The target is a recombinase family protein from Bacteroidota.

Target sequence: MKIGYARVSTQDQNLELQIEALMKFGCEEIFKEKKSAVKERPELEKMLMHLRSGDVVVVWKLDRLGRSLKHLIDLVTGFREKNVEFVSLNDSIDTTTIQGRLSF

Starting binder: NGWMRPTVALFKLVIRHGKRKLREAQRSARGSSRRIRTIKMALRQLRAGKAFVERNDVPARFIRRYLLYNLALINQ

The predicted pose of the binder on its target:
Amino acid sequence: MKIGYARVSTQDQNLELQIEALMKFGCEEIFKEKKSAVKERPELEKMLMHLRSGDVVVVWKLDRLGRSLKHLIDLVTGFREKNVEFVSLNDSIDTTTIQGRLSF
Amino acid sequence: NGWMRPTVALFKLVIRHGKRKLREAQRSARGSSRRIRTIKMALRQLRAGKAFVERNDVPARFIRRYLLYNLALINQ
């Protein structure tokens, strides 16, 4: 299942662009986090609890994912270990593509 | 493999962070010669590690430990 995660301030245009891109990519469920949750990420934690092997986590940019650089490192390396694939739309990162997996 | 780009991106983010911390240490009255040398050493190690993962498939556990170790040196 493709699961989107978006994180923004309460301004508005960037959030809508992120959600629109995640929906266009085919995310079936999107978790959204606001600036007021600076210390805590309850929506990210809910998303992580739902993850299963074979799921695809989709974000707008890599640095939108974690609370801190340490957290981001733990999350992304953890996805690889759990067979959860990862896509960052604005960084052109996709572990599911032909370029990322197999040659024809 | 498809994990080279995400792995390289993590290295780039830690390097960017380290460069910012280095500039802060160089401008700060609290910046010491030892702290500056430590950050520079961490940056050299990160650049070498990035180059290595660009050419080699490396297990995620090793990537995690390497990045976190150097991040800790930068953040001391």

All structures here are computed, and each effect rests on a prediction model's assessment of the interface, not on a measurement.

In round 1, L13->P + L67->F is strongly disfavored by the calculation. In the starting binder, L13 of helix 1 rests against target L62 and L69, and L67 of helix 3 meets target I73. The variant cannot be placed reliably. Proline probably disrupts helix 1, although the bulkier F67 may also contribute. The starting design remains the reference.

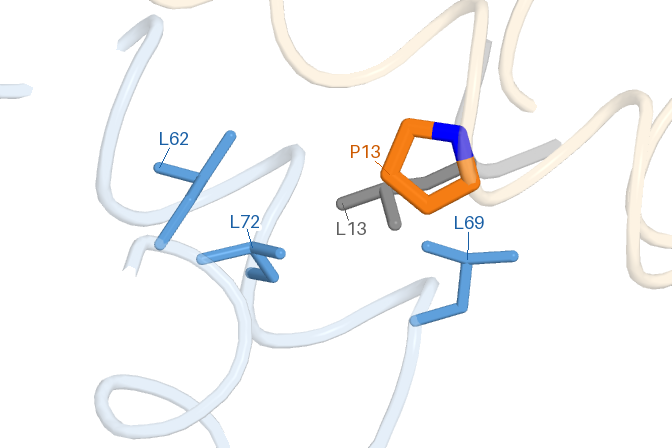
L13->P beside target L62, L69 and L72, with the old side chain in gray, the new one in orange and target residues in blue. These views use one predicted model apiece and draw its polar contacts as dashes; the description keeps to bonds found in a majority of the models.

Round 2 tests H17->F + R64->M, which is predicted to bind far more weakly. Binder H17 originally touches target L69, while R64 forms salt bridges with target D74 and E81 and a hydrogen bond to T77. No dependable complex emerges, plausibly because methionine offers no charge to this acidic patch, though the two substitutions are not separated.

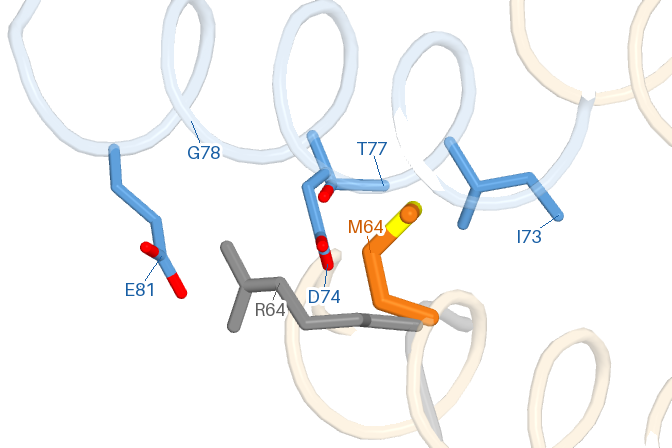
R64->M near target D74, T77 and E81.

With L10->N + D57->E + R64->D in round 3, computed binding goes down sharply. The variant's position is uncertain, but the old contacts suggest two liabilities: polar asparagine replaces a leucine lying against target L72, I73 and V76, and aspartate faces the like charges of target D74 and E81. Binder position 57 keeps the charge that paired with target R80.

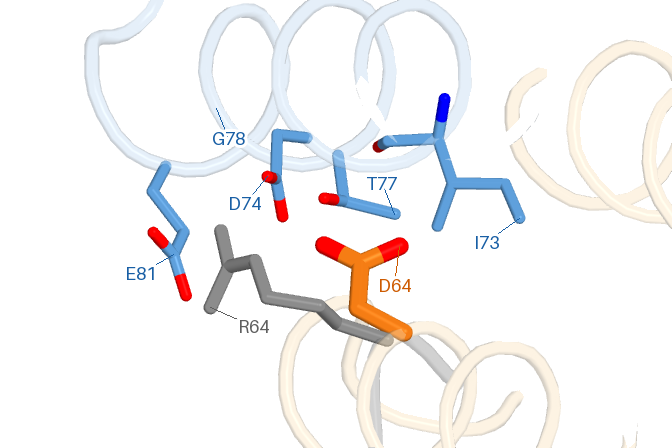
R64->D with target D74, T77 and E81.

Round 4, R5->A + K21->R, is favored by the calculation. Binder position 5 trades a hydrogen bond to the backbone of target S92 for packing against G100. Position 21 has no consistent target contact before or after, and the contacts do not clearly explain the gain. Both substitutions enter the reference.

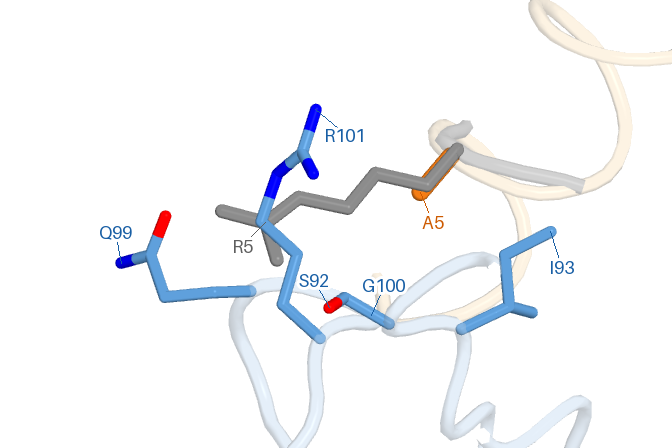
R5->A alongside target S92, G100 and R101.

In round 5, A5->R + T7->F + V53->I is predicted to bind more tightly. Binder T7 only grazed target R80, whereas F7 lies against T77 and R80, and the restored R5 meets target G100 and the like-charged R101. Binder position 53 stays off the interface. Elsewhere, binder W3 reaches target E85 and binder R61 gains a backbone hydrogen bond to target E81, while binder D57 and V58 lose their polar links to target R80. The aromatic ring's broader packing may outweigh those losses. This variant becomes the reference.

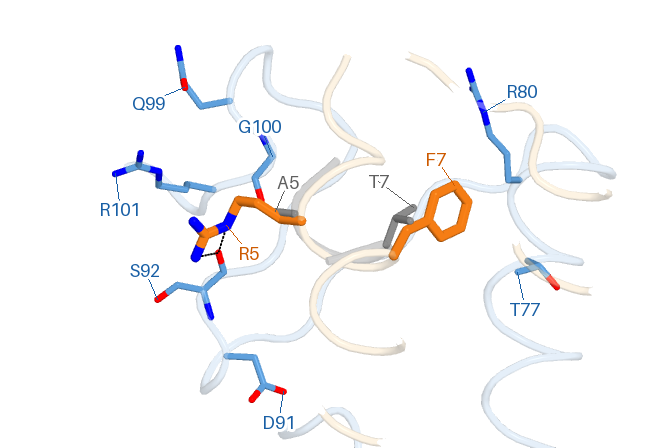
A5->R + T7->F with target T77, R80, G100 and R101.

Round 6 introduces P6->Y + L10->F, and computed binding goes down. Binder P6 sat against target I93 and T95; tyrosine contacts F86, S88 and I93 and hydrogen bonds to the S88 backbone. Binder F10 adds target L69 to the leucine's partners. However, the binder shifts, separating its W3 from target T95 and its R5 from target G100. The larger rings seem to gain contacts at their neighbors' expense.

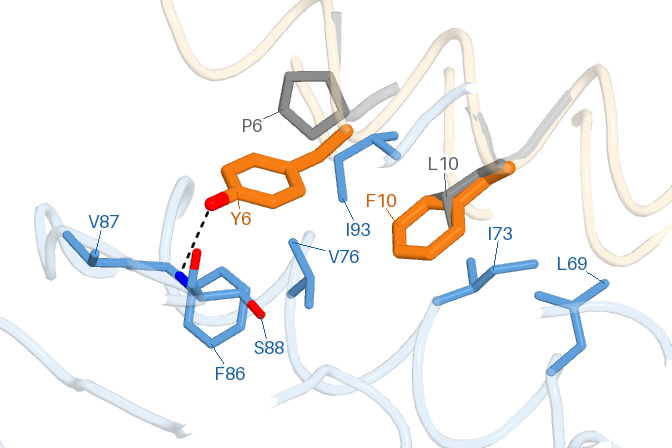
P6->Y + L10->F among target L69, I73, V76, F86, S88 and I93.

V14->W + L67->W + L68->Y, in round 7, is heavily disfavored by the calculation. The original aliphatic side chains cover target L69, K70 and I73. No reliable arrangement is found with the aromatic replacements, which may be too bulky for these closely packed helices.

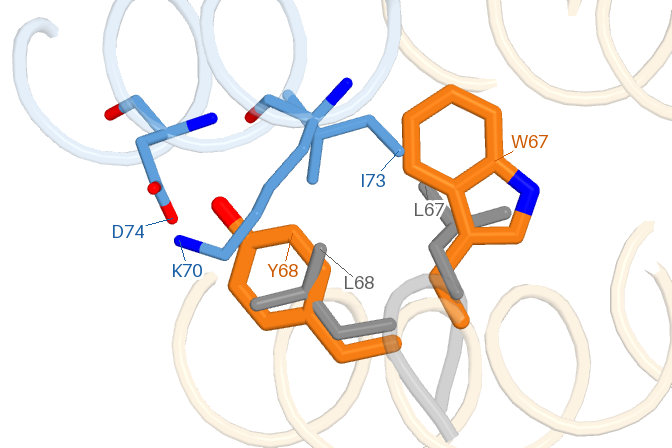
L67->W + L68->Y next to target K70, I73 and D74.

For M4->P + A9->Y in round 8, computed binding goes up. Binder A9 scarcely reached target L62 and I93; tyrosine packs against both and against D91, to which it also hydrogen bonds. Binder P4 has no steady partner but may help set the start of helix 1. Nearby, binder G2 gains backbone hydrogen bonds with target T95 and T97, and binder W3 gains a hydrogen bond to target E85, while the bond from binder R61 to target E81 disappears. Both substitutions are carried forward.

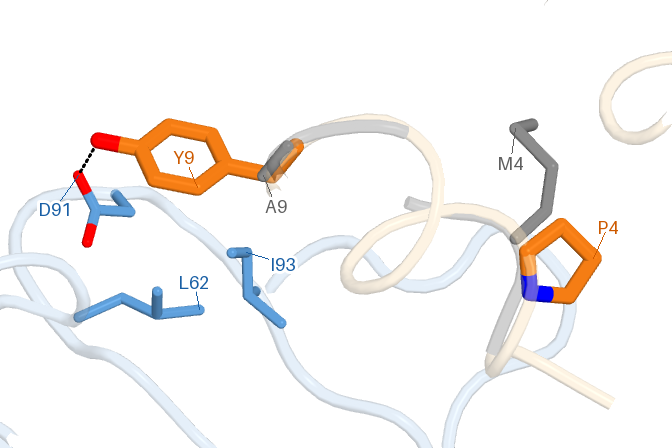
M4->P + A9->Y with target L62, D91 and I93.

Round 9, N1->Q + Q26->R + R30->K, is predicted to bind much more weakly. Binder N1 only brushed target R80, T95, T97 and I98, and none of the new residues makes a stable contact. The adjacent G2 loses its backbone bonds to target T95 and T97, suggesting a sensitive N-terminus, but the substituted side chains' own contacts do not explain so large a drop.

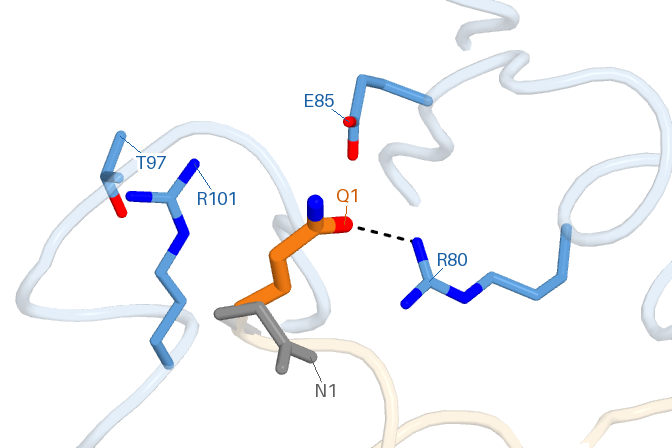
N1->Q with target R80, E85, T97 and R101.

In round 10, F7->K + L13->F + L67->R sends computed binding steeply down. In the reference, binder F7 covers target V76, T77 and R80, L13 meets target D63 and L69, and L67 meets target I73. The variant has no trustworthy placement. Putting charges at two packing positions is a likely cause, with crowding by F13 also possible.

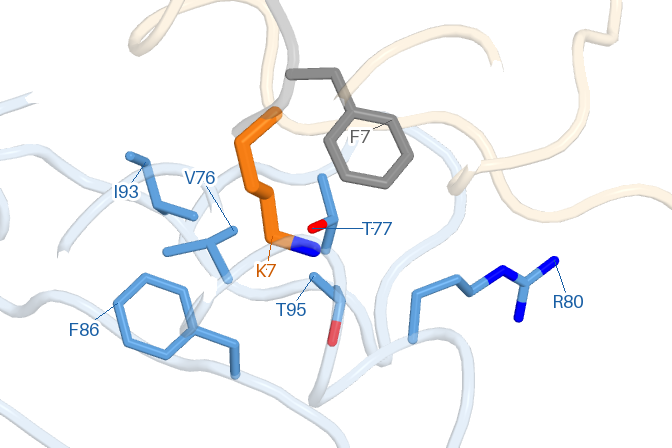
F7->K beside target V76, T77 and R80.

Round 11 combines L10->N + L13->H and is strongly disfavored by the calculation. The two leucines contacted target D63, L69, L72, I73 and V76. Neither replacement holds a steady contact, and the binder adopts a different position, consistent with this largely nonpolar surface needing hydrophobic partners.

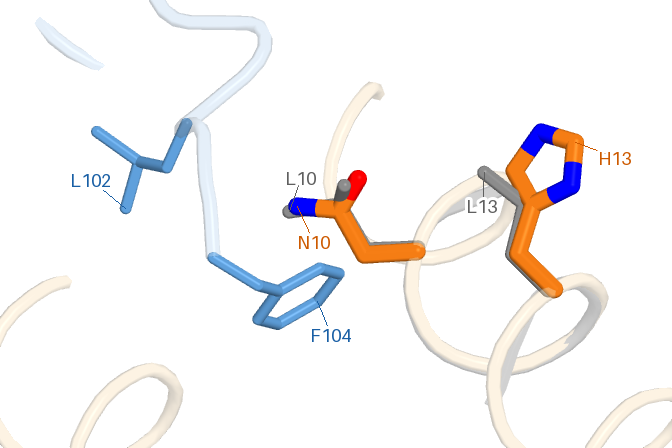
L10->N + L13->H, shown with target L102 and F104.

The round 12 variant, L10->F + L68->S, is predicted to bind far more weakly. It cannot be positioned with confidence. Serine presumably gives up the packing of binder L68 against target K70 and I73, while F10, also present in round 6, may fit target L72, I73 and V76 less well than leucine.

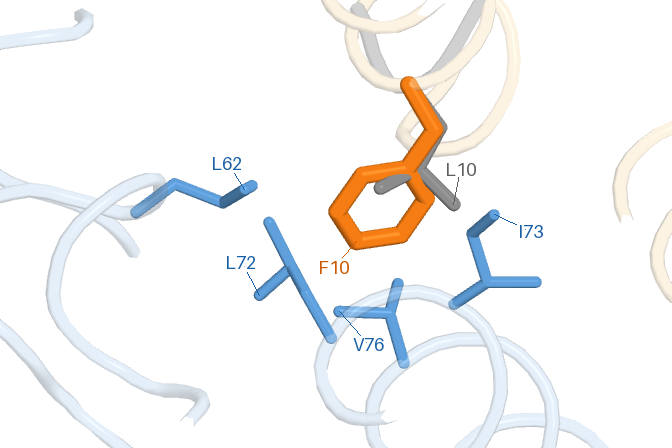
L10->F among target L62, L72, I73 and V76.

With L68->F + L71->A in round 13, computed binding goes down markedly. Binder F68 retains target K70 and I73 and adds L69, but A71 barely reaches target L69, where leucine covered both L69 and K70. The binder docks differently, suggesting that extra bulk at one position does not replace packing removed a turn away.

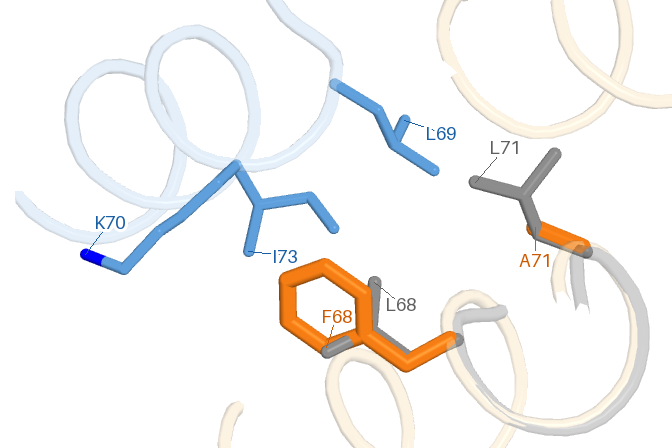
L68->F + L71->A with target L69, K70 and I73.

Round 14 tries W3->H + L10->V, which the calculation disfavors by a wide margin. Binder W3 spanned target F79, R80, E85, F86 and T95, whereas histidine only skims E85. Binder V10 keeps target L72 and V76 but loses I73. The binder shifts, and although its R64 gains a salt bridge to target D74, its G2 and R5 lose bonds to the target backbone. Both smaller side chains probably underfill their sites.

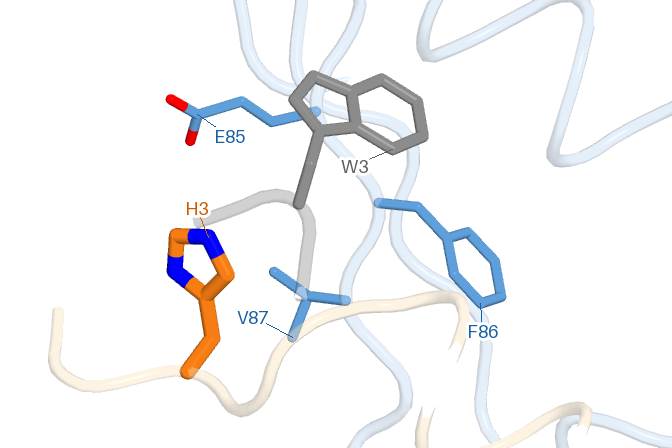
W3->H near target E85, F86 and V87.

In round 15, Y9->A + R35->T + A72->S is predicted to bind more weakly. Alanine loses the hydrogen bond to target D91 and most of the packing against L62 and I93. Binder positions 35 and 72 make no regular target contact, so this result, like round 8, points to Y9 without isolating it.

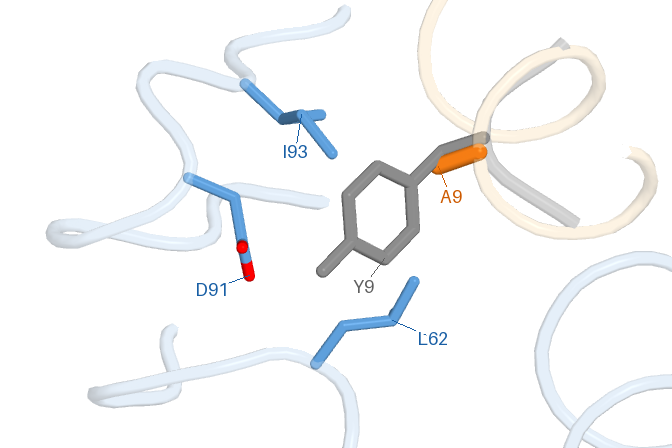
Y9->A beside target L62, D91 and I93.

For R5->S + Y9->T in round 16, computed binding goes far down. Binder R5 hydrogen bonded to the backbones of target S92 and G100 and lay against I93 and R101; serine keeps none of this. Binder T9 retains only target L62. As the binder shifts, its G2 loses the backbone bonds and its W3 leaves target F79. Since alanine at position 5 was tolerated in round 4, arginine loss alone may not account for the result.

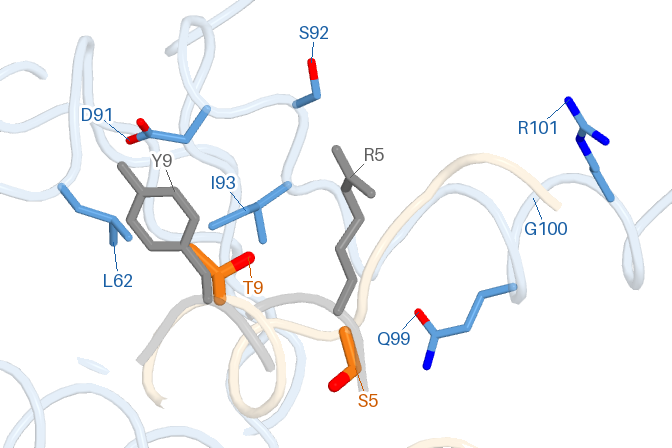
R5->S + Y9->T with target L62, D91, S92, I93 and G100.

Round 17, W3->S + R5->N + L10->I, is strongly disfavored by the calculation. Binder I10 preserves the leucine's contacts with target L72, I73 and V76, but S3 and N5 hold no lasting contacts. The binder moves, parting its G2 from target T95 and T97 and its P6 from target I93. As in round 14, removal of the broad tryptophan ring is a plausible cause.

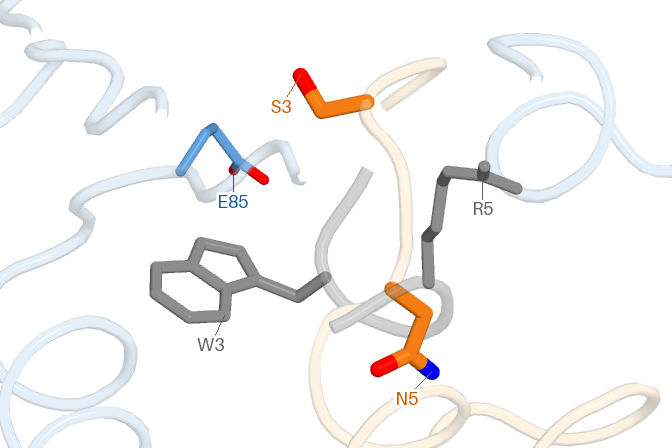
W3->S + R5->N, shown with target E85.

The best design is the reference from round 8, which is predicted to bind far more tightly than the start and has a confidently modelled interface. It carries M4->P + T7->F + A9->Y + K21->R + V53->I.

Final binder: NGWPRPFVYLFKLVIRHGKRRLREAQRSARGSSRRIRTIKMALRQLRAGKAFIERNDVPARFIRRYLLYNLALINQ

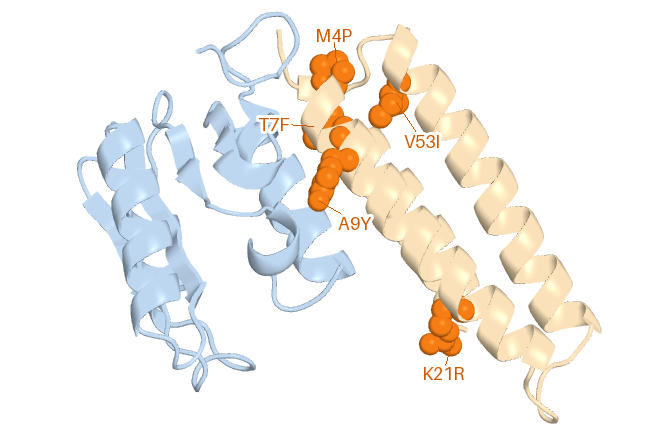
The final complex, with the target in pale blue, the binder in pale orange and side chains that differ from the start as orange spheres.

Because substitutions always came in groups, preferences at single positions are inferred. The predictions favor a binder with leucines at 10, 13, 67, 68 and 71 covering the target helix from L69 to V76. Aromatic residues suit particular sites early in binder helix 1: W3 against target F79 and F86, F7 over target T77 and R80, and Y9 against target L62 and I93 with a hydrogen bond to D91. Around these, the favored design pairs binder R16 with target D63 and binder R64 with target E81, bonds binder G2 and R5 to the target backbone, and keeps a compact P6. The predictions argue against polar, charged, much smaller or bulky aromatic replacements in the leucine patch, proline in the middle of helix 1, loss of the positive charge at 64, smaller side chains at 3 and 9, and changes that disturb the N-terminal backbone bonds.